Side-chain changes in a minibinder against a Salmonella enterica regulatory protein

The binder covered a largely hydrophobic helical face of its target, a regulatory protein from Salmonella enterica, together with neighbouring aromatic residues and loops. All structures and outcomes reported here were computed with a structural model and remain plausible but untested predictions.

Target sequence: MGSKGANKSFDYNLIKILDAVILSGNAAMAAKKLGITPAAVSLALKRLQSYYPEELFSRGKGGLIPTAKAVDIHQNFSQVMKLVDDTFLCNSKKR

Starting binder sequence: SSPSSKKIKEEIKKFLKEDGSPVAKAFLKLVEKNPNMTPKTLLQIIRKVVKQVKEDANREEILQLAFELFIVFENAKSAAEKEEEQ

Here is the predicted structure of the unmutated complex.
């Protein structure tokens, strides 16, 4: 009965793009690092922004620059990823 | 607890009930036991759920639900703060 399309499931690939923007300092450098177009980065950041009422990005050199709120969000997502990875990787995939 | 705290918890519970997955049900049980939803509390709940369900759920399923919970939390917090101003 329920459909994925109805709720617009969060695309966690947006987290990868946010990470690149945080590490590179702006959207243009993130695009180079990820090997995608600046337009694709801008679209992803707009999708991410649509989930939050606070401004996540401001204008600067190289396009969109992360705000303190975007850094906070990235830190929370990074902690979630670390928690999950530590649990799954602790059981070792080397076999 | 305050009206905004109750509203935040209710929105999180609504999201988890609408999802209905086994992972969401595990989250819901722990959310109901916690009086206050904060980023720290959500991380603690995620840790417990991951340990409980990792044999039955994959990494991406857990990550997606956990990310969505943080989004729901932030939106519910913002909405509750606006209602208190009215």
């Amino acid at each position: 009965m329920g459909s994925k399309g109805a709720n617009k499931s969060f695309d966690y690939n947006l987290i990868k793009i946010l990470d690149a923007v945080i590490l590179s300092g702006n959207a243009a450098m993130a695009a180079k690092k990820l090997g995608i177009t600046p337009a694709a980065v801008s679209l992803a950041l707009k999708r991410l922004q649509s989930y939050y009422p606070e401004e996540l990005f401001s204008r600067g050199k190289g396009g969109l620059i992360p705000t303190a709120k975007a850094v906070d969000i990235h830190q929370n997502f990074s902690q979630v990823m670390k928690l999950v990875d530590d649990t799954f990787l602790c059981n070792s995939k080397k076999r | 607890s305050s009206p905004s705290s109750k509203k935040i918890k209710e929105e999180i519970k609504k999201f988890l009930k609408e999802d209905g997955s086994p992972v969401a049900k595990a989250f819901l049980k722990l959310v109901e036991k916690n009086p206050n939803m904060t980023p720290k509390t959500l991380l603690q709940i995620i840790r417990k759920v991951v340990k409980q369900v990792k044999e039955d759920a994959n990494r991406e399923e857990i990550l997606q639900l956990a990310f969505e919970l943080f989004i729901v939390f932030e939106n519910a917090k913002s909405a509750a703060e606006k209602e208190e101003e009215q």

The 86-residue binder engaged through its third and fourth helices. Helix 3 lay along the target from Gln79 to Phe88, while helix 4 shared that face and also reached target Phe10, Tyr12, Tyr51 and Tyr52. Every change was made in the binder, starting from the best design so far.

The first variant combined p.Ile46Trp and p.Arg59Ile, and predicted affinity decreased. Binder Trp46 rested against target Leu83. Binder Ile59 still met target Val84 and Phe88 but could not replace the arginine's salt bridge to Asp85, and binder Leu63 lost contact with target Val80 and Met81. Either the missing charge or the bulky indole may have been responsible.

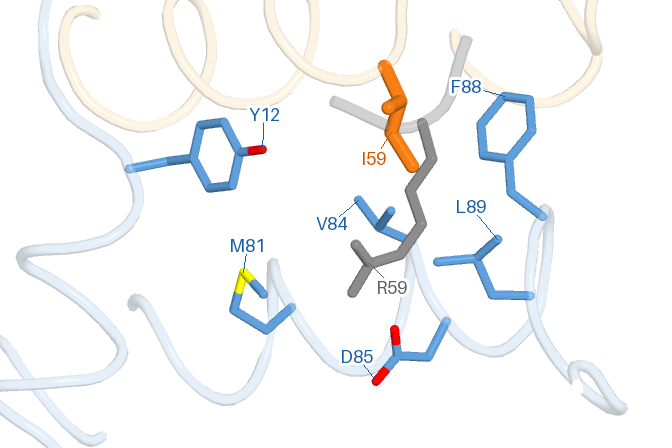
The p.Arg59Ile change near target Val84, Asp85 and Phe88, with the old side chain gray, the new one orange and target residues blue. Dashes in these pictures mark polar contacts in a single prediction; the text counts only contacts that most of the models share.

With p.Arg59Lys and p.Asn75Leu, the design came out behind in the prediction. The lysine preserved the salt bridge to target Asp85. The leucine touched target Tyr51 but lacked the amide that had hydrogen-bonded to its backbone, a plausible cost that could not be separated from the other change.

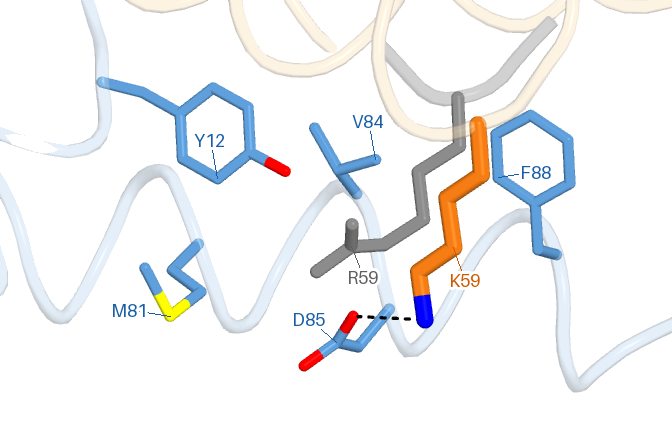
The p.Arg59Lys change beside target Val84, Asp85 and Phe88.

Pairing p.Lys54Ile with p.Ala57Met made the modelled interaction much weaker. The isoleucine retained the lysine's contacts with target Thr87 and Phe88 and added Asn91, while binder loop residue 57 only grazed target Phe88 before and after. These contacts did not explain the loss.

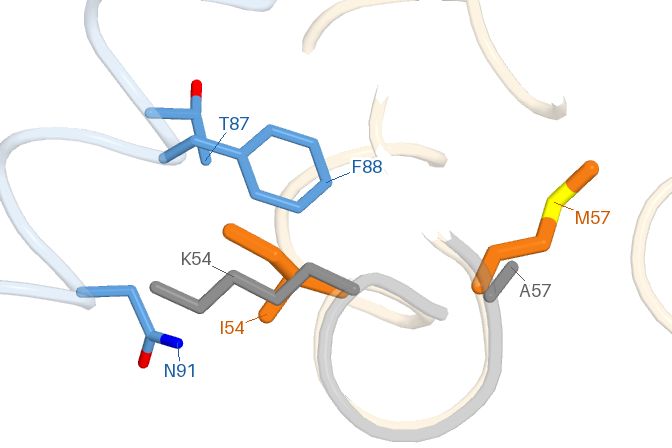
The p.Lys54Ile and p.Ala57Met changes with target Thr87, Phe88 and Asn91.

A variant carrying p.Val50Glu, p.Glu60Gln, p.Leu63Asp and p.Asn75Leu fell far behind in the prediction. It could not be placed reliably on the target, so its contacts were unknown. Previously, binder Val50 had covered target Val84 and Thr87, and binder Leu63 had covered target Val80, Met81 and Val84. Burying carboxylates against this mostly nonpolar surface was probably costly.

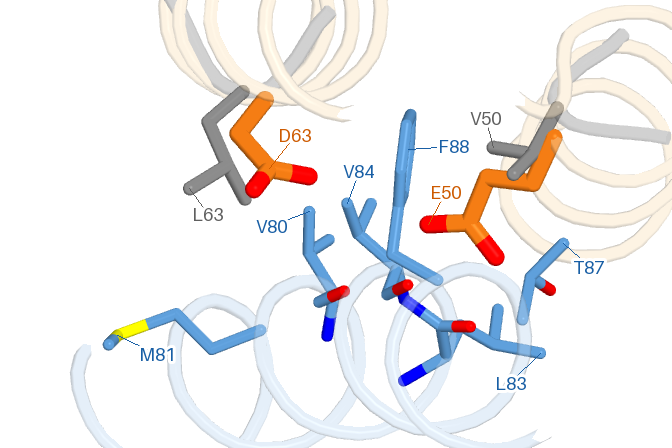
The p.Leu63Asp and p.Val50Glu changes, laid onto the earlier design's pose, with target Val80, Met81, Val84 and Thr87.

Together, p.Pro39Gln, p.Asn58Trp, p.Phe70Thr and p.Ile71Leu were expected to hurt binding. Binder residues 39 and 58 made little or no contact, and Leu71 kept the isoleucine's aromatic partners. Binder Thr70 touched target Phe77 in place of Asn76 and Val80, suggesting that the small side chain left surface uncovered. Binder Glu74 also exchanged a salt bridge to target Lys69 for a hydrogen bond to Tyr52.

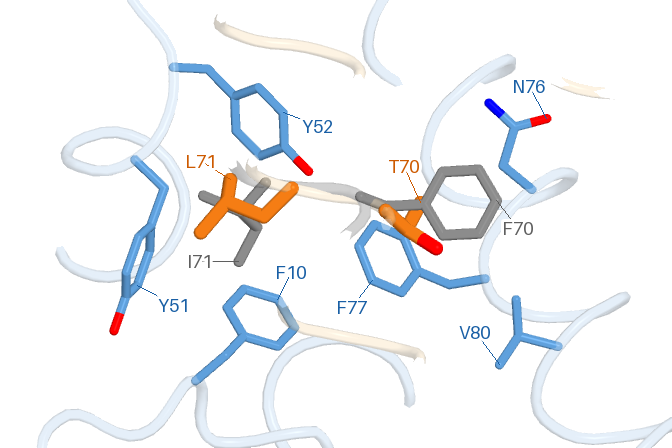
The p.Ile71Leu and p.Phe70Thr changes among target Phe10, Tyr51, Tyr52, Asn76, Phe77 and Val80.

Predicted affinity stayed about the same with p.Pro39Asn and p.Ser78Leu. The asparagine hydrogen-bonded to target Asn76, which the proline had only brushed, and the leucine extended the serine's contact with target Pro53 to Glu54. These additions at the rim brought no evident benefit and were not kept.

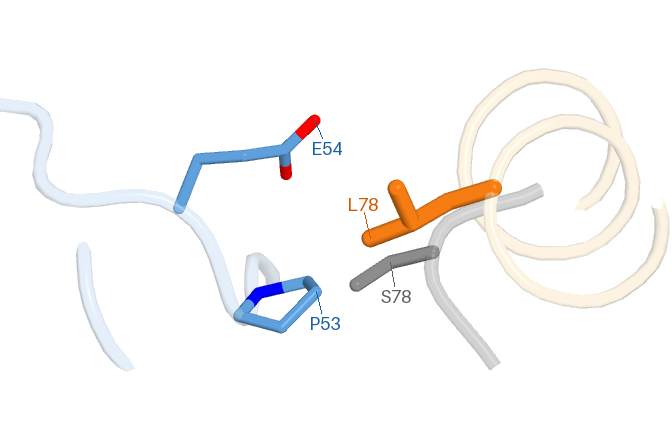
The p.Ser78Leu change next to target Pro53 and Glu54.

The changes p.Leu63Gln and p.Glu68Lys left the modelled interaction essentially unaltered. The glutamine gave up most of the leucine's hydrophobic contact, and the lysine lost the glutamate's hydrogen bond to the backbone of target Phe10. Both interactions seemed dispensable here, though a new contact between binder Ile71 and target Phe77 may have compensated. The starting design remained the best so far.

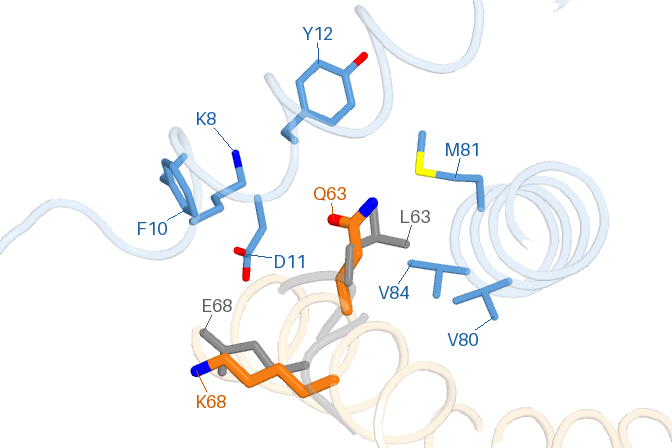
The p.Leu63Gln and p.Glu68Lys changes with target Phe10, Tyr12, Met81 and Val84.

When p.Ala57Gly and p.Phe67Leu were introduced, predicted affinity increased. The glycine lost the alanine's marginal contact with target Phe88. The leucine occupied the phenylalanine's hydrophobic site among target Phe10, Tyr12, Ile15, Phe77 and Val80, without reaching Met81. In helix 3, binder Ile46 now settled against target Val80 and Leu83, and binder Lys51 against target Thr87. A smaller central side chain, a more flexible loop or both may have let the helices seat better. Both changes were carried forward.

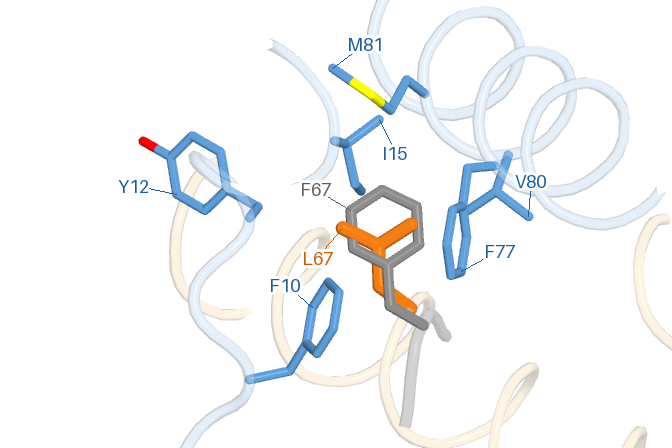
The p.Phe67Leu change among target Phe10, Tyr12, Ile15, Phe77, Val80 and Met81.

Adding p.Lys54Arg and p.Glu68Arg gave a prediction roughly level with the best design so far. Like the lysine, binder Arg54 touched target Phe88 and hydrogen-bonded to the backbone of Thr87. Binder Arg68 traded the glutamate's contacts with target Ser9 and Phe10 for a hydrogen bond to the backbone of Ala6. Neither change was retained.

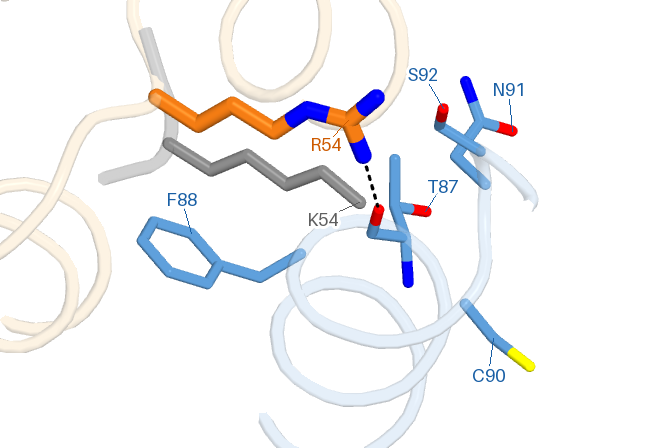
The p.Lys54Arg change near target Thr87, Phe88 and Asn91.

The variant with p.Val50Ala, p.Arg59Tyr, p.Gln64Asn and p.Ala66Phe came out ahead in the prediction. Binder Tyr59 lay against target Val84, Asp85 and Phe88 and replaced the salt bridge to Asp85 with a hydrogen bond, its ring and hydroxyl suiting this mixed patch. Binder Asn64 hydrogen-bonded to the target backbone at Tyr12 as well as at Phe10, the glutamine's partner. Binder Ala50 kept only target Thr87, while binder Phe66, replacing a scarcely engaged alanine, reached target Val84, perhaps using space the valine had vacated. No single change could be credited, and all four were carried forward.

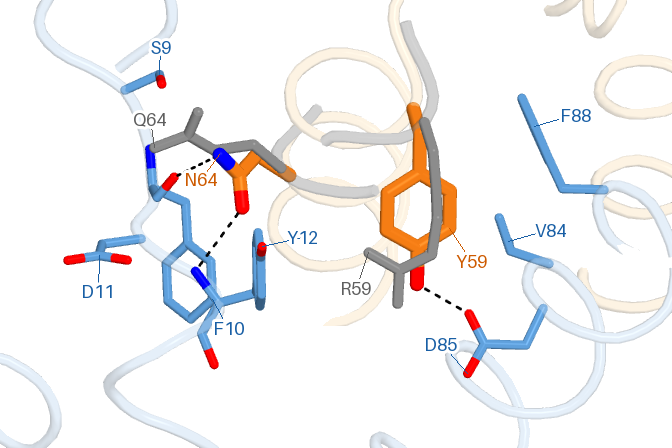
The p.Gln64Asn and p.Arg59Tyr changes with target Phe10, Tyr12, Val84, Asp85 and Phe88.

Next, p.Ile46Met and p.Lys51Arg made little difference to predicted affinity. The methionine added target Leu83 to the isoleucine's contact with Val80, whereas the arginine largely withdrew from target Thr87. The effects may have been small or offsetting, and the pair was dropped.

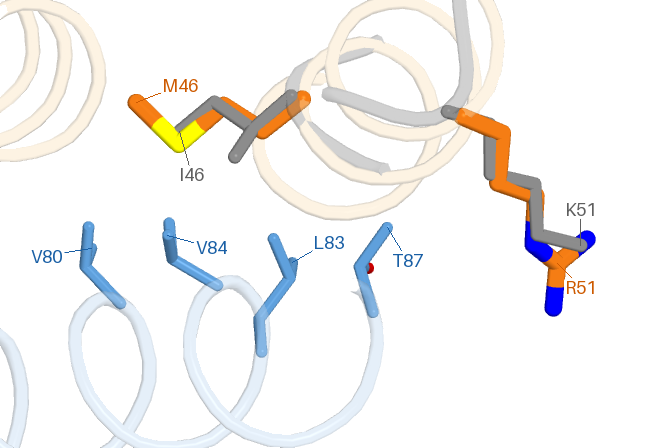
The p.Ile46Met and p.Lys51Arg changes along target Val80, Leu83 and Thr87.

With p.Glu10Lys, p.Ile46Met, p.Leu67Phe and p.Phe70Leu, predicted affinity decreased sharply. Binder residue 10 stayed off the interface, and Phe67 had the same partners as the leucine it replaced. Binder Leu70 exchanged target Asn76 for Phe77. Binder residue 46 switched from target Val80 to Phe88, while binder Ala50 and Lys51 lost target Thr87 and binder Lys54 lost target Phe88. This pattern suggested that helix 3 had shifted as the hydrophobic centre repacked.

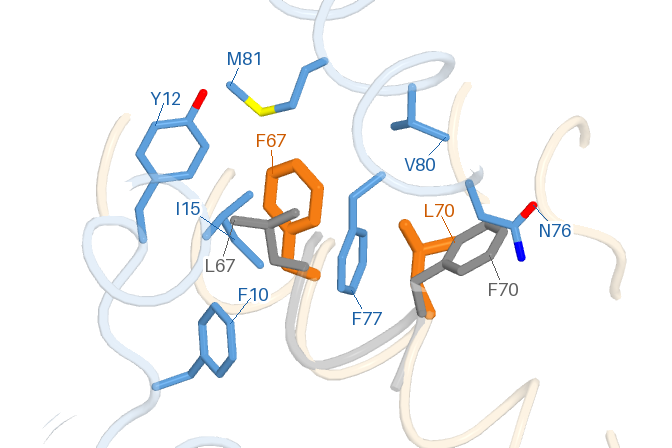
The p.Leu67Phe and p.Phe70Leu changes among target Phe10, Tyr12, Asn76, Phe77 and Val80.

The combination of p.Lys54Arg, p.Leu63Phe, p.Leu67Tyr and p.Glu68Phe was expected to hurt binding severely. Binder Phe68 spread beyond target Phe10 to Lys8, Ser9 and Tyr51, but the new rings at binder positions 63 and 67 both lost target Met81. In helix 3, binder Arg54 only skimmed the surface, and binder Leu43 and Ile46 lost target Leu83 and Val80, respectively. The added bulk on helix 4 may have levered its neighbour away.

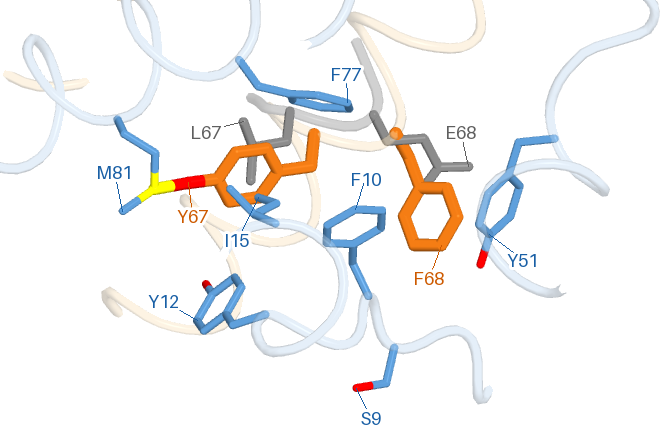
The p.Leu67Tyr and p.Glu68Phe changes with target Ser9, Phe10, Tyr12, Tyr51 and Phe77.

After p.Tyr59Phe, p.Leu67Ala, p.Glu74Thr and p.Ser78Gln, the modelled interaction became far weaker. The alanine was too short to reach target Tyr12, Val80 and Met81. Hydrogen bonds also disappeared between binder residue 59 and target Asp85, binder residue 74 and target Tyr52 and Asn76, and binder residue 78 and target Glu54. An underfilled hydrophobic site and the polar losses could both have contributed.

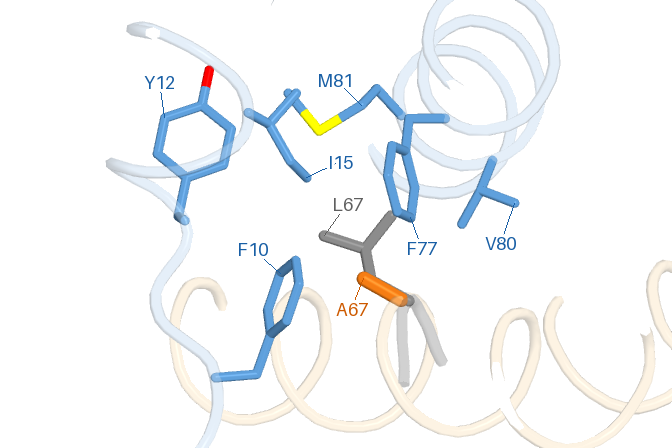
The p.Leu67Ala change among target Phe10, Tyr12, Phe77, Val80 and Met81.

Introducing p.Phe15Met, p.Leu43Phe, p.Glu68Pro and p.Phe70Tyr put the design far behind in the prediction. Contacts moved too little to account for this: binder Phe43 lost target Gln79, binder Ile46 lost target Val80, and binder Pro68 and Tyr70 kept their predecessors' partners. Proline, which lacks a backbone amide hydrogen, may have strained helix 4, and replacing binder Phe15, away from the interface, may have disturbed the fold.

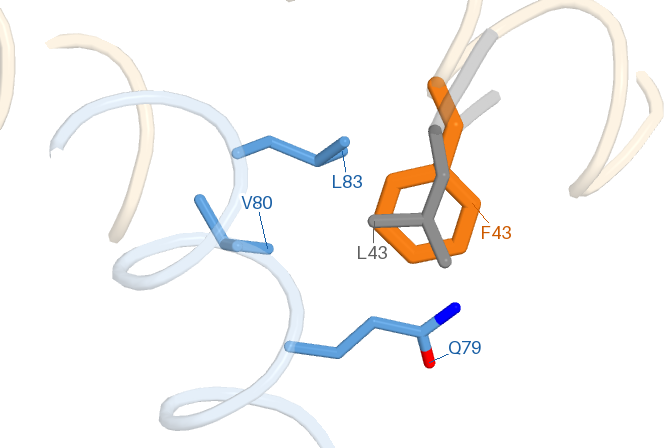
The p.Leu43Phe change beside target Gln79, Val80 and Leu83.

For p.Phe15Met, p.Lys54Tyr, p.Glu60Leu and p.Phe66Met, the decrease in predicted affinity was large. Binder Tyr54 still met target Phe88 and Asn91, binder Met66 still met target Val84, and binder Met15 made no steady contact. Binder Leu60 lost the glutamate's contact with target Tyr12, which hardly explained so large an effect.

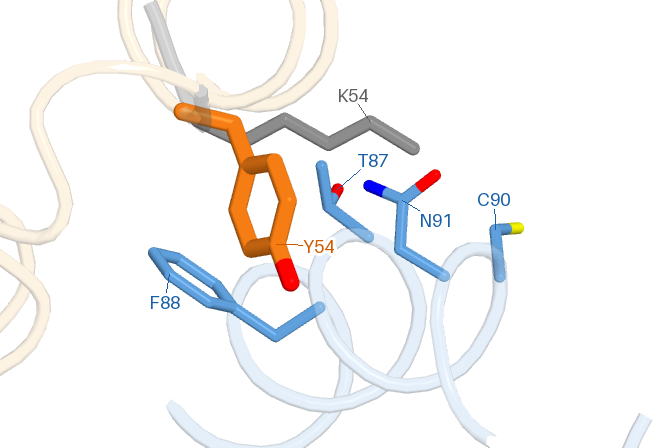
The p.Lys54Tyr change near target Thr87, Phe88 and Asn91.

The best design overall carried p.Val50Ala, p.Ala57Gly, p.Arg59Tyr, p.Gln64Asn, p.Ala66Phe and p.Phe67Leu. It came out far ahead of the starting design in the prediction, with a confidently modelled interface.

Final binder sequence: SSPSSKKIKEEIKKFLKEDGSPVAKAFLKLVEKNPNMTPKTLLQIIRKVAKQVKEDGNYEEILNLFLELFIVFENAKSAAEKEEEQ

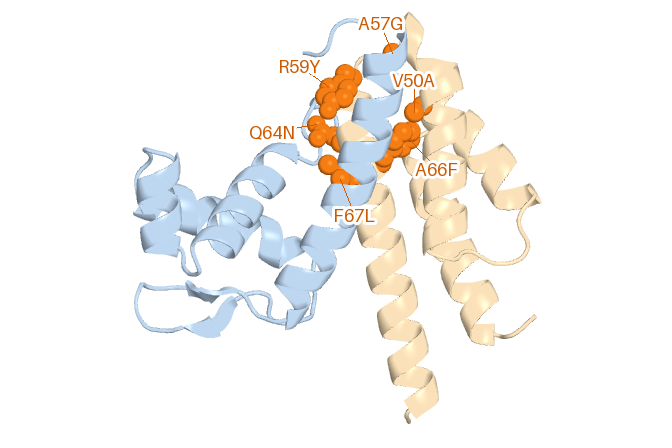
The whole final complex, with the target pale blue, the binder pale orange and side chains that differ from the start as orange spheres.

The predictions favored a binder with a closely fitted hydrophobic centre. Leucine suited binder position 67, facing target Phe10, Tyr12, Phe77, Val80 and Met81, flanked by binder Phe70 and Ile71. Binder Leu43, Ile46, Leu63 and Phe66 covered the target helix from Gln79 to Val84, with a small alanine at binder position 50. Around this centre, the favored design supplied hydrogen bonds: binder Tyr59 to target Asp85, binder Asn64 to the backbone of target Phe10 and Tyr12, binder Glu74 to target Tyr52 and Asn76, and binder Asn75 to the backbone of target Tyr51. A long basic side chain suited binder position 54 near target Phe88, and position 68 tolerated either charge.

Because every variant combined changes, these preferences remained inferences. The predictions favored avoiding acidic residues at binder positions 50 and 63, aromatic rings or alanine at 67, isoleucine or tyrosine at 54, proline within helix 4, and replacements for Phe15 or Phe70. They also favored keeping hydrogen-bonding groups at binder positions 59 and 75, and keeping both helices seated over adding bulk to one.